The target is the ribonuclease P protein component from Porphyromonas.

Target sequence: MLRHTLGKEERIYLRSELQQLFASRGSFVCYPFRVIYHQLTRQEEHLKMMVSVPKRRLKRAVDRNRIKRLTREAFRLHKEELLDHLPAEHTLLIGYIYVGEGVKGHKSVTRGVTEALTKLSKLYDEGAQVD

Starting minibinder: DEEEEEYQEFFDSLADLFFSADSDRMRELFKLLMQAVESDDKRKAARVLRQLKEEAGGEFNLDFFYFDEDGEGFSDEEFEFLKAIVNFLASFAQ

A model of the two together, with the target as the first chain:
């Protein structure tokens, strides 16, 4: 049960965190997601995520829940790739907003999640180390 | 777990209504909500959201929000959250 419900480590749930994420200017596309991100001064957790699947993309709740589950699984399994690059004094918030046409499969979802993690890792490498 | 997601679930529900609005009444209510946010009118924003909930058949939950006891509607903190998500939705869709 705990391995499937480590929500605090994997989920953005505080109003202030969601507010700051949605007000953020940081975004890019890693199909099937539009990815938004926001950096905070270090909180308890190093990384937090949310996933949103708008009804206009997937009408059926079972399909939306499947995409959410696949996204969280991919994030949980691959988040270490980004964690190794984050400065200790920061927390990064990541939002995965589904923009896919129809129900994408495990491979497509995993690729989008991991490409986003890789892109964020490179931004920190370039930003933190270049100056 | 699910109680920790109330703000995200509110966002998801509002986004679903925003992008799937198919009546003149729903589109007008979103216009009024955006106007309330632009004018920092916490009382109007709360009133419009309650009307949106009624039009949507009571499908999204407003009970977790803090409202001001002075009759102003949303508390300052809740209103700033609402403003952020309304502005985000307006910029995302079109």
């Amino acid at each position: 049960m705990l391995r499937h419900t480590l929500g605090k480590e994997e989920r953005i749930y505080l109003r202030s965190e969601l507010q700051q994420l949605f007000a953020s200017r940081g975004s890019f596309v890693c199909y099937p997601f539009r990815v938004i991100y926001h950096q905070l001064t270090r909180q308890e957790e190093h990384l937090k995520m949310m996933v949103s699947v708008p009804k206009r993309r997937l009408k059926r709740a079972v399909d939306r829940n499947r995409i959410k589950r696949l996204t969280r699984e991919a994030f949980r399994l691959h988040k270490e790739e980004l964690l190794d690059h984050l400065p200790a004094e920061h927390t990064l918030l990541i939002g995965y907003i589904y923009v896919g046409e129809g129900v994408k499969g495990h491979k497509s979802v995993t690729r989008g999640v991991t490409e986003a993690l890789t892109k964020l890792s490179k931004l920190y490498d370039e930003g933190a180390q270049v100056d | 777990d699910e109680e920790e997601e109330e703000y995200q679930e509110f966002f998801d529900s509002l986004a679903d209504l925003f992008f799937s609005a198919d009546s003149d009444r729903m589109r007008e209510l979103f216009k009024l909500l955006m106007q309330a946010v632009e004018s920092d009118d916490k009382r109007k924003a709360a009133r419009v959201l309650r009307q949106l909930k009624e039009e949507a058949g009571g499908e999204f939950n407003l009970d977790f929000f803090y409202f001001d006891e002075d009759g102003e509607g949303f508390s300052d903190e809740e209103f700033e959250f609402l403003k952020a998500i309304v502005n985000f939705l307006a910029s995302f869709a079109q």

All structures and binding effects here are model predictions, so experiments might show something different.

## Positions 19 and 78

What happens when the binder's phenylalanine 19 goes to arginine and glutamate 78 to proline?

The mutant ranks worse than the starting sequence, which remains the working design. Originally, Phe19 in helix 1 rests against target Arg56, and Glu78 in helix 4 forms a salt bridge with target Arg15. The mutant cannot be placed reliably, but charge repulsion and a proline-distorted helix are both plausible causes.

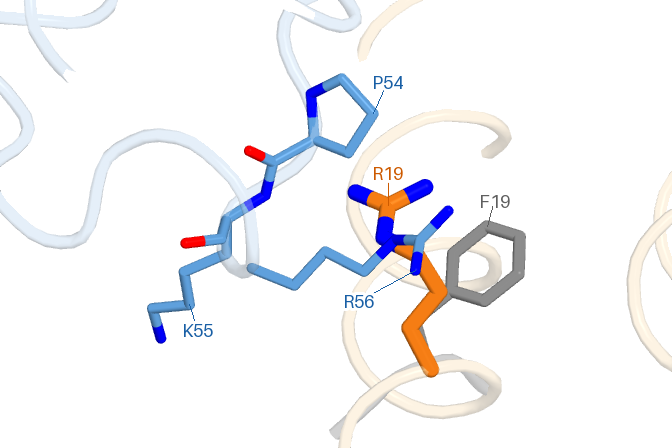
Phenylalanine 19 to arginine, overlaid on the earlier pose near target Arg56, with the old side chain gray, the new one orange and target residues blue. Each close-up shows one of several predicted models, with close polar atoms joined by dashes; the text follows the consensus of the predictions, so the two can differ.

## Positions 7 and 81

How does the binder fare with tyrosine 7 to aspartate and phenylalanine 81 to threonine?

It is expected to be a weaker binder. Both original rings lie against target Arg15, and Phe81 also meets target Gln19. The new arrangement is uncertain, though short polar side chains probably cannot cover the same surface.

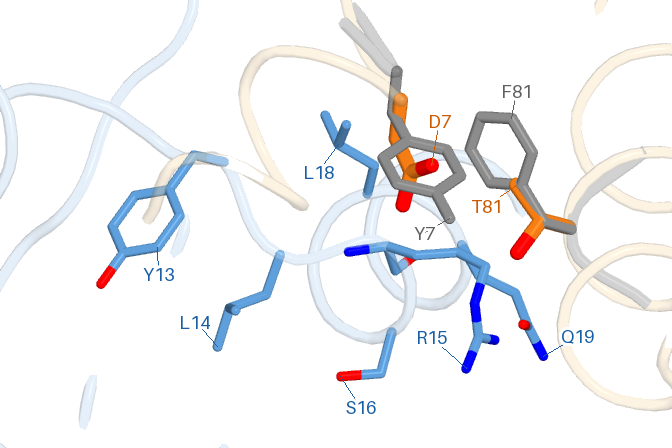
Tyrosine 7 to aspartate and phenylalanine 81 to threonine, overlaid on the earlier pose near target Arg15 and Gln19.

## Positions 4 and 78

What about glutamate 4 to tyrosine with glutamate 78 to glutamine?

This pair ranks worse, with no dependable pose. In the working design, loop residue Glu4 leans on target Tyr13 and Glu78 pairs with target Arg15. Both mutations remove negative charge, which may reduce attraction to this basic surface.

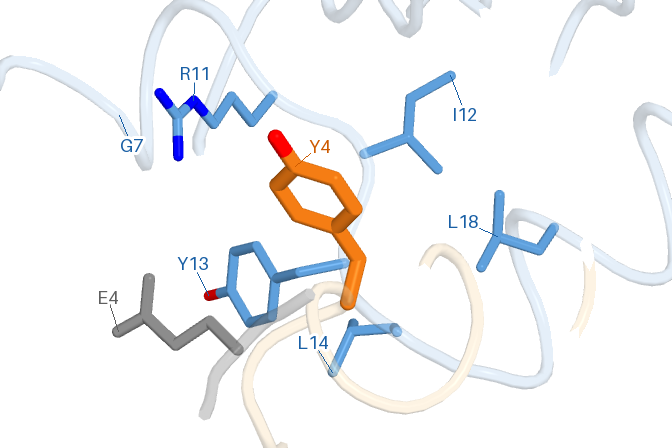
Glutamate 4 to tyrosine, overlaid on the earlier pose near target Arg11 and Tyr13.

## Positions 8 and 92

What comes of changing glutamine 8 to leucine and phenylalanine 92 to methionine?

The mutant is expected to be a stronger binder and becomes the working design. In helix 1, Gln8 touches target Met50 and hydrogen-bonds to the backbone of target Val51. Leu8 gives up that bond but contacts both Leu18 and Met50 on the target, suggesting that this patch suits a hydrophobic side chain.

Met92 keeps the phenylalanine's contact with target Arg34, while binder Asp16 shifts its hydrogen bond from the backbone of target Lys55 to that of Arg56. Neither mutation can be credited alone.

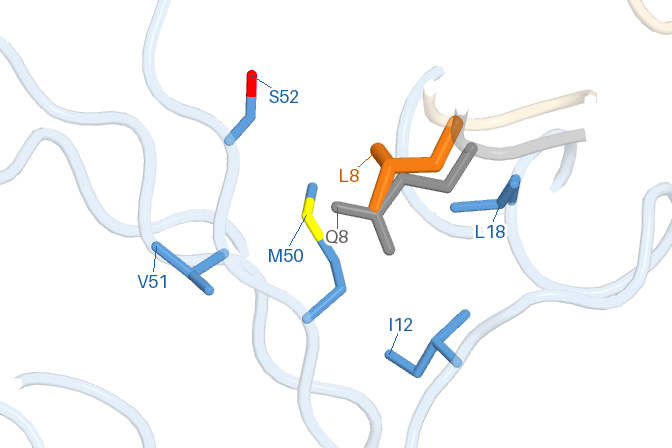
Glutamine 8 to leucine beside target Leu18, Met50 and Val51.

## Positions 2, 19 and 77

How do glutamate 2 to phenylalanine, phenylalanine 19 to leucine and glutamate 77 to leucine perform together?

They rank far worse, leaving the binding geometry unresolved. Beforehand, Glu2 has no stable partner, Phe19 meets target Arg56, and Glu77 engages target Arg15 through packing and a backbone hydrogen bond. Losing a ring and an acid beside arginines may be costly.

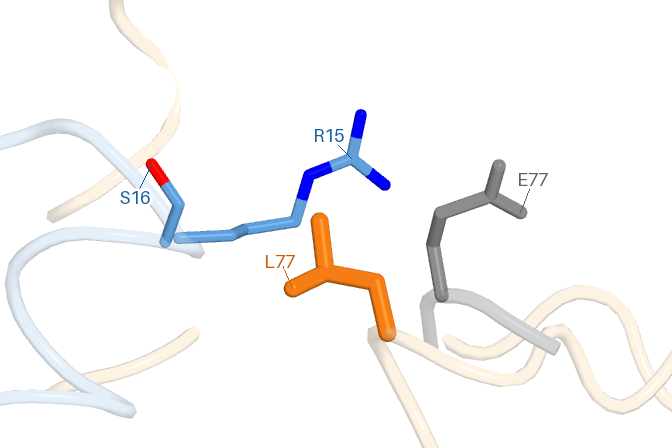
Glutamate 77 to leucine near target Arg15 and Ser16.

## Positions 5, 7 and 88

What follows from glutamate 5 to lysine, tyrosine 7 to methionine and phenylalanine 88 to glycine?

A far weaker binder is expected, and its placement is unclear. In the working design, Glu5 grazes target Arg11, Tyr13 and Arg72, Tyr7 meets target Arg15, and Phe88 covers target Phe22 and Ile36. Glycine would remove that cover and could loosen helix 4, while lysine brings positive charge near arginines.

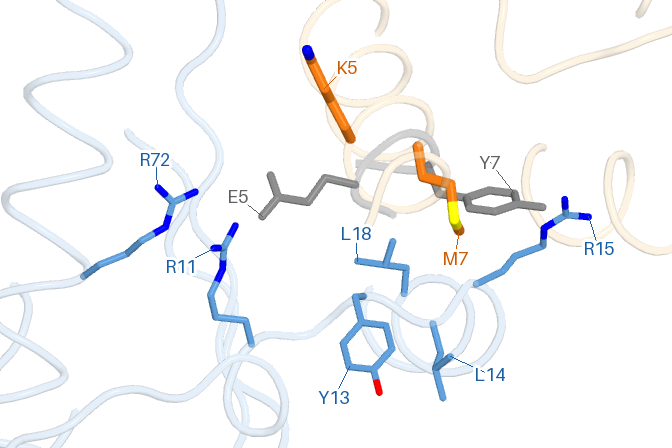
Tyrosine 7 to methionine and glutamate 5 to lysine near target Arg11, Arg15 and Arg72.

## Positions 11 and 88

Where do phenylalanine 11 to methionine and phenylalanine 88 to valine leave the binder?

It ranks far worse. The original rings reach target Phe22 from helices 1 and 4, with Phe88 also touching target Ile36. No trustworthy pose emerges, but both replacements are hydrophobic, so size or aromatic shape probably matters in at least one position.

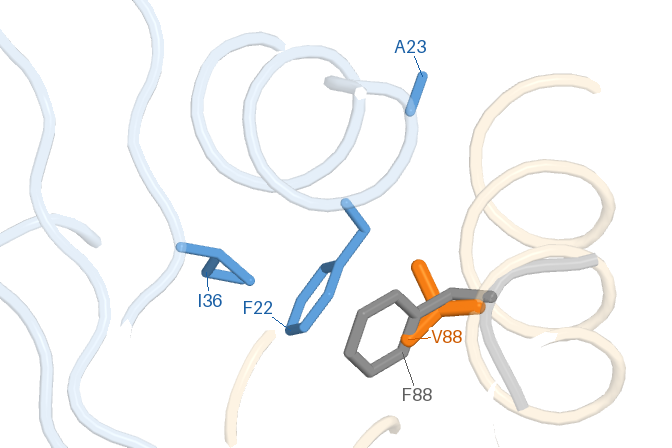
Phenylalanine 88 to valine, overlaid on the earlier pose near target Phe22 and Ile36.

## Positions 16 and 78

What is the effect of aspartate 16 to tryptophan with glutamate 78 to tyrosine?

The mutant is expected to be a weaker binder. Before the change, Asp16 lies against target Lys55 and hydrogen-bonds to the backbone of target Arg56, while Glu78 only brushes target Arg15. Bulky neutral rings may suit these basic surroundings less well, although their contacts cannot be assigned.

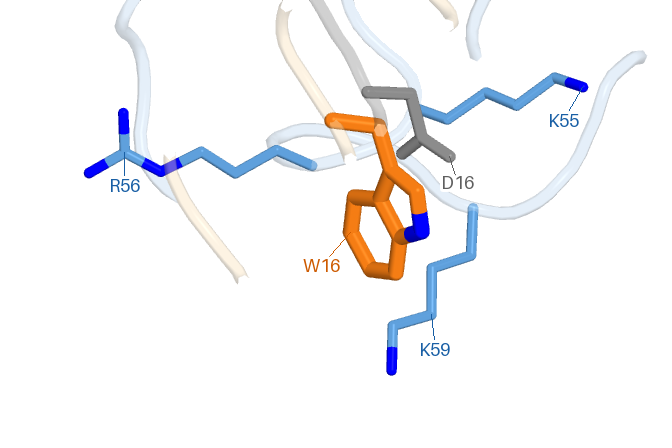
Aspartate 16 to tryptophan beside target Lys55, Arg56 and Lys59.

## Positions 16, 81 and 84

How does the binder respond to aspartate 16 to tyrosine, phenylalanine 81 to tryptophan and alanine 84 to methionine?

It ranks far worse and has no convincing pose. Tyrosine replaces the carboxylate that bonds to the target backbone. Binder Phe81 and Ala84 already sit against target Gln19, so enlarging both could crowd helix 4 away.

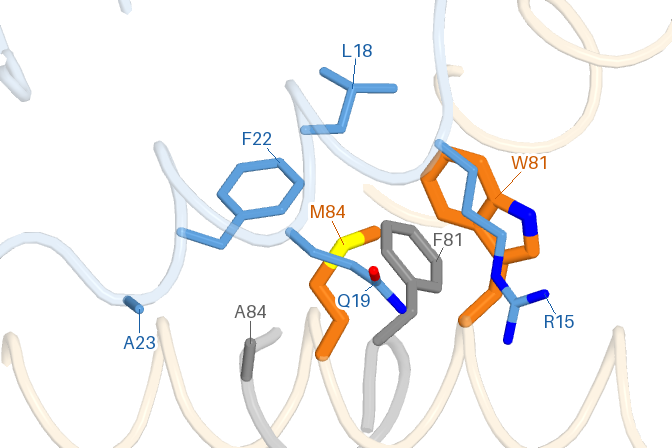
Phenylalanine 81 to tryptophan and alanine 84 to methionine near target Arg15, Gln19 and Ala23.

## Positions 7, 80 and 88

What if tyrosine 7 goes to tryptophan, glutamate 80 to glutamine and phenylalanine 88 to glutamate?

This is expected to be a far weaker binder. In the working design, Tyr7 rests on target Arg15 and Glu80 skims target Gln19. Replacing Phe88 with a charge beside the target's nonpolar Phe22 and Ile36 is a likely problem, but the pose is uncertain and the other mutations may contribute.

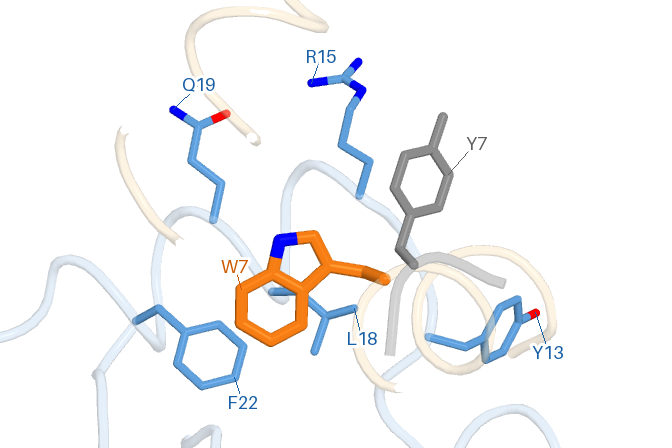
Tyrosine 7 to tryptophan, overlaid on the earlier pose near target Arg15 and Leu18.

## Positions 11, 20 and 80

What do phenylalanine 11 to tyrosine, serine 20 to glutamate and glutamate 80 to leucine do?

The mutant ranks better, and all three mutations enter the working design. Tyr11 preserves the aromatic contact with target Phe22, and Leu80, like the glutamate, hardly reaches target Gln19. Where Ser20 has no lasting partner, the longer, charged Glu20 forms a salt bridge with target Lys59, a plausible source of the gain.

Elsewhere, binder Glu5 pairs with target Arg11, Asp16 returns its hydrogen bond to the backbone of target Lys55, and Glu77 loses its backbone bond to target Arg15.

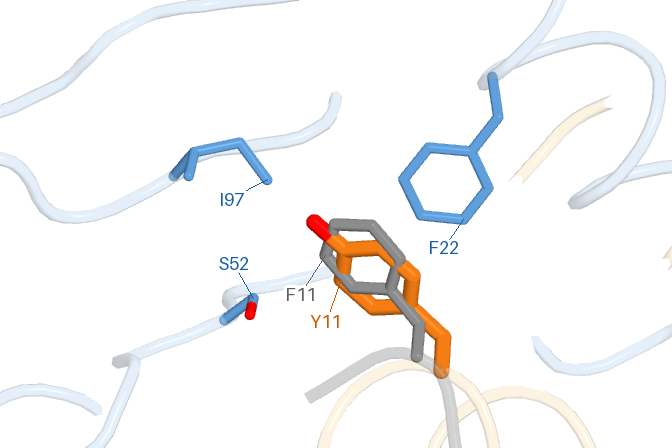
Phenylalanine 11 to tyrosine near target Phe22, Ser52 and Ile97.

## Positions 3 and 5

What results from glutamate 3 to glycine and glutamate 5 to glycine in the binder's opening loop?

A stronger binder is expected, so both carry forward. Gly3 lightly touches target Arg11, whereas Glu3 has no regular contact, and Gly5 forfeits the salt bridge to that arginine. Binder Glu4 leaves target Tyr13 to pair with target Arg72, perhaps helped by a more flexible loop. At target Arg15, binder Glu77 regains its backbone bond and Glu78 loses its salt bridge.

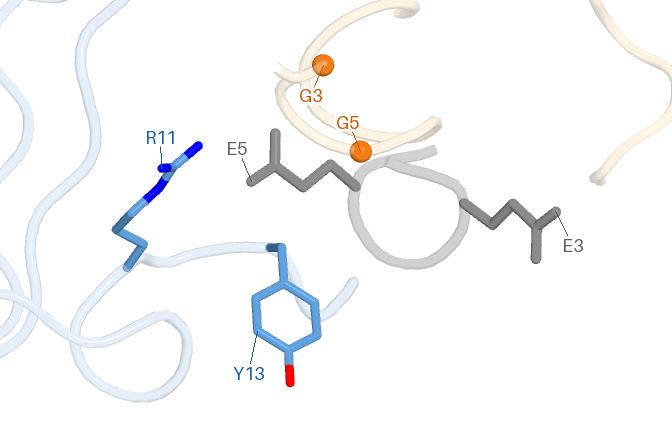
Glutamate 3 to glycine and glutamate 5 to glycine near target Arg11 and Tyr13.

## Positions 81 and 92

How does a mutant with phenylalanine 81 to alanine and methionine 92 to glutamate compare?

It ranks far worse and cannot be positioned with confidence. The working design's Phe81 spans target Arg15, Leu18 and Gln19, while Met92 just reaches target Arg34. Losing the ring's broad contact seems the likelier cause, though the mutations are not tested separately.

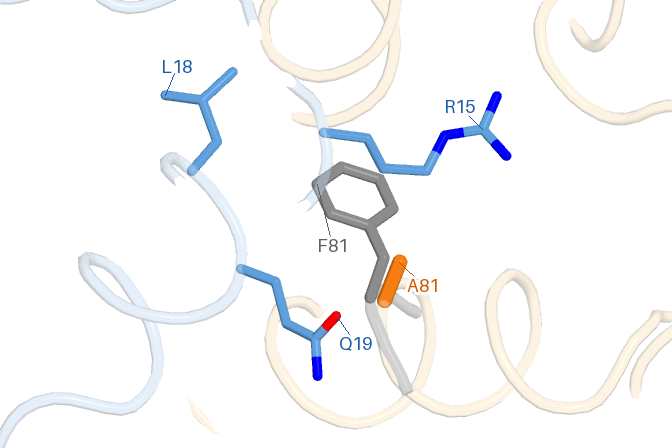
Phenylalanine 81 to alanine beside target Arg15, Leu18 and Gln19.

## Positions 12 and 18

What happens with aspartate 12 to asparagine and phenylalanine 18 to tyrosine?

These helix 1 mutations rank better and join the working design. Asn12 keeps the aspartate's hydrogen bond to target Ser52, suggesting that no charge is needed there. Neither ring at binder position 18 steadily touches the target. The contacts leave the gain unexplained.

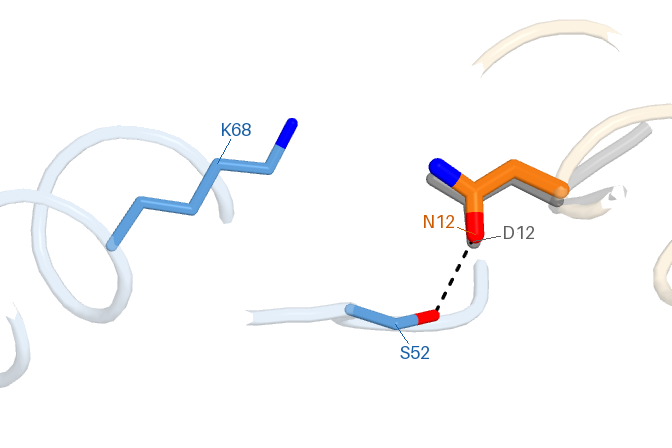
Aspartate 12 to asparagine near target Ser52 and Lys68.

## Positions 3 and 16

And glycine 3 to glutamate with aspartate 16 to tyrosine?

The result is expected to be a weaker binder. Glu3 loses the glycine's faint contact with target Arg11. Tyr16 still lies against target Lys55 but lacks the hydrogen bond to its backbone. That loss, or reduced loop flexibility, may outweigh the restored salt bridge between binder Glu78 and target Arg15.

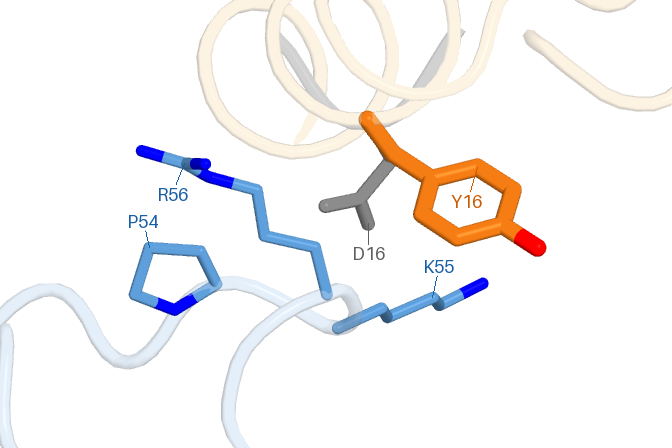
Aspartate 16 to tyrosine beside target Pro54, Lys55 and Arg56.

## Positions 15, 70 and 74

How do alanine 15 to serine, aspartate 70 to serine and phenylalanine 74 to leucine fare?

Together they rank better and are kept. Ser15 in helix 1 gains a glancing contact with target Arg56, while loop positions 70 and 74 have no consistent target partner before or after. Binder Glu77 loses its backbone bond to target Arg15, and Leu80 its contact with target Gln19. These shifts offer no clear reason for the improvement.

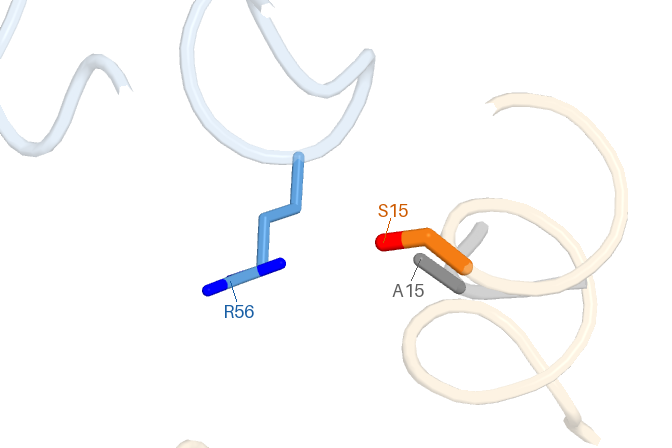
Alanine 15 to serine near target Arg56.

## Positions 40, 44 and 85

What comes of aspartate 40 to glutamate, lysine 44 to alanine and isoleucine 85 to valine?

The mutant ranks about the same, and the working design stands. Position 40 in a loop and position 44 in helix 3 remain outside the interface. Val85 meets target Phe22 as isoleucine does, so a slightly smaller branched side chain appears sufficient.

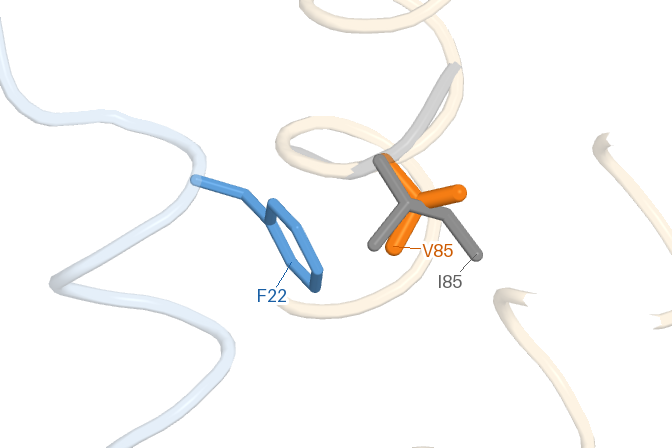
Isoleucine 85 to valine beside target Phe22.

## Positions 27 and 30

What is the effect of arginine 27 to lysine and phenylalanine 30 to methionine?

Predicted binding is essentially unchanged, and neither is adopted. These helix 2 positions make no sustained target contact in either version, which probably explains the tolerance.

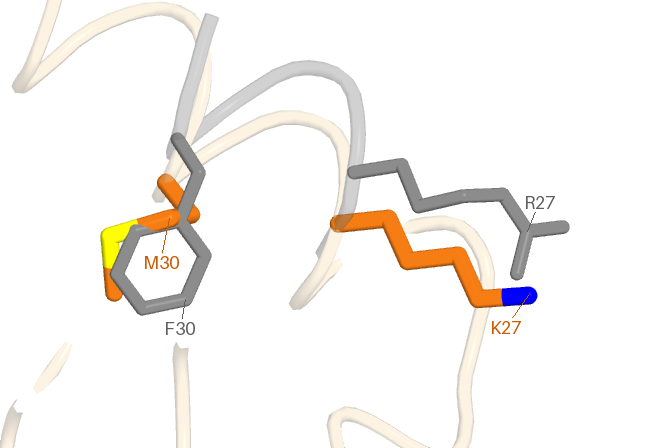
Arginine 27 to lysine and phenylalanine 30 to methionine, with no target residue close enough to draw.

## Positions 19 and 77

Where do phenylalanine 19 to isoleucine and glutamate 77 to alanine lead?

The mutant ranks worse and is set aside. Ile19 still contacts target Arg56, and Ala77 still contacts target Arg15, so the partners alone do not explain the drop. A flat ring and a negative charge may each complement arginine better than an aliphatic side chain does.

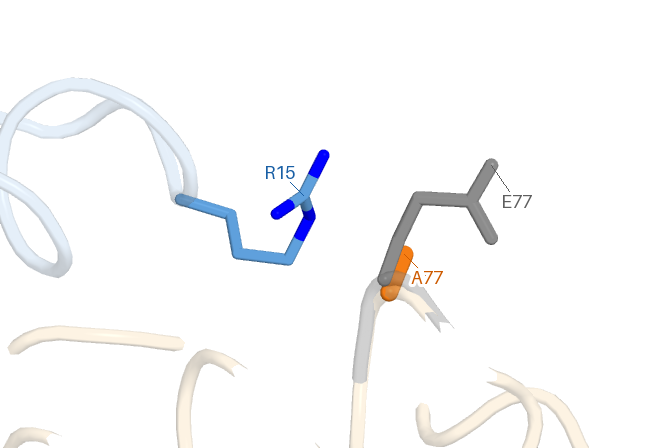
Glutamate 77 to alanine beside target Arg15.

## What this target wants from a binder

The best design overall is the working design that gains Ser15, Ser70 and Leu74. It also carries Gly3, Gly5, Leu8, Tyr11, Asn12, Tyr18, Glu20, Leu80 and Met92. It ranks far better than the start, with a confidently predicted interface.

Its sequence: DEGEGEYLEFYNSLSDLYFEADSDRMRELFKLLMQAVESDDKRKAARVLRQLKEEAGGEFNLDFFYFDESGEGLSDEEFLFLKAIVNFLASMAQ

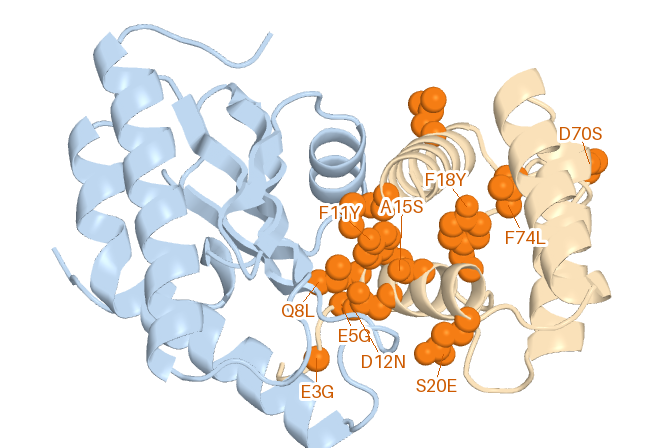
The whole final complex, with the target pale blue, the binder pale orange and side chains that differ from the start as orange spheres.

The predictions favor a hydrophobic face built from binder helices 1 and 4. Leu8 meets target Leu18 and Met50, while Tyr11, Ile85 and Phe88 gather around target Phe22, with valine tolerated at 85. Aromatic Tyr7 and Phe81 cover target Arg15, and Phe19 covers target Arg56. Small Ala84 fits against target Gln19 and Ala23, and Met92 reaches target Arg34.

Around that face, they favor well-placed polar groups: Asn12 bonding to target Ser52, and Asp16 to the backbone of target Lys55. Binder Glu4 pairs with target Lys68 and Arg72, Glu20 with target Lys59, and Glu59 with target Lys55, while Glu77 lies against target Arg15. Placement seems to matter more than total charge, since several better-ranking mutants remove acids.

The predictions argue against losing the rings at binder positions 19, 81 and 88, putting a bulky aromatic at 16, or making 77 nonpolar. Each of these cautions is inferred from mutants that carry several changes at once.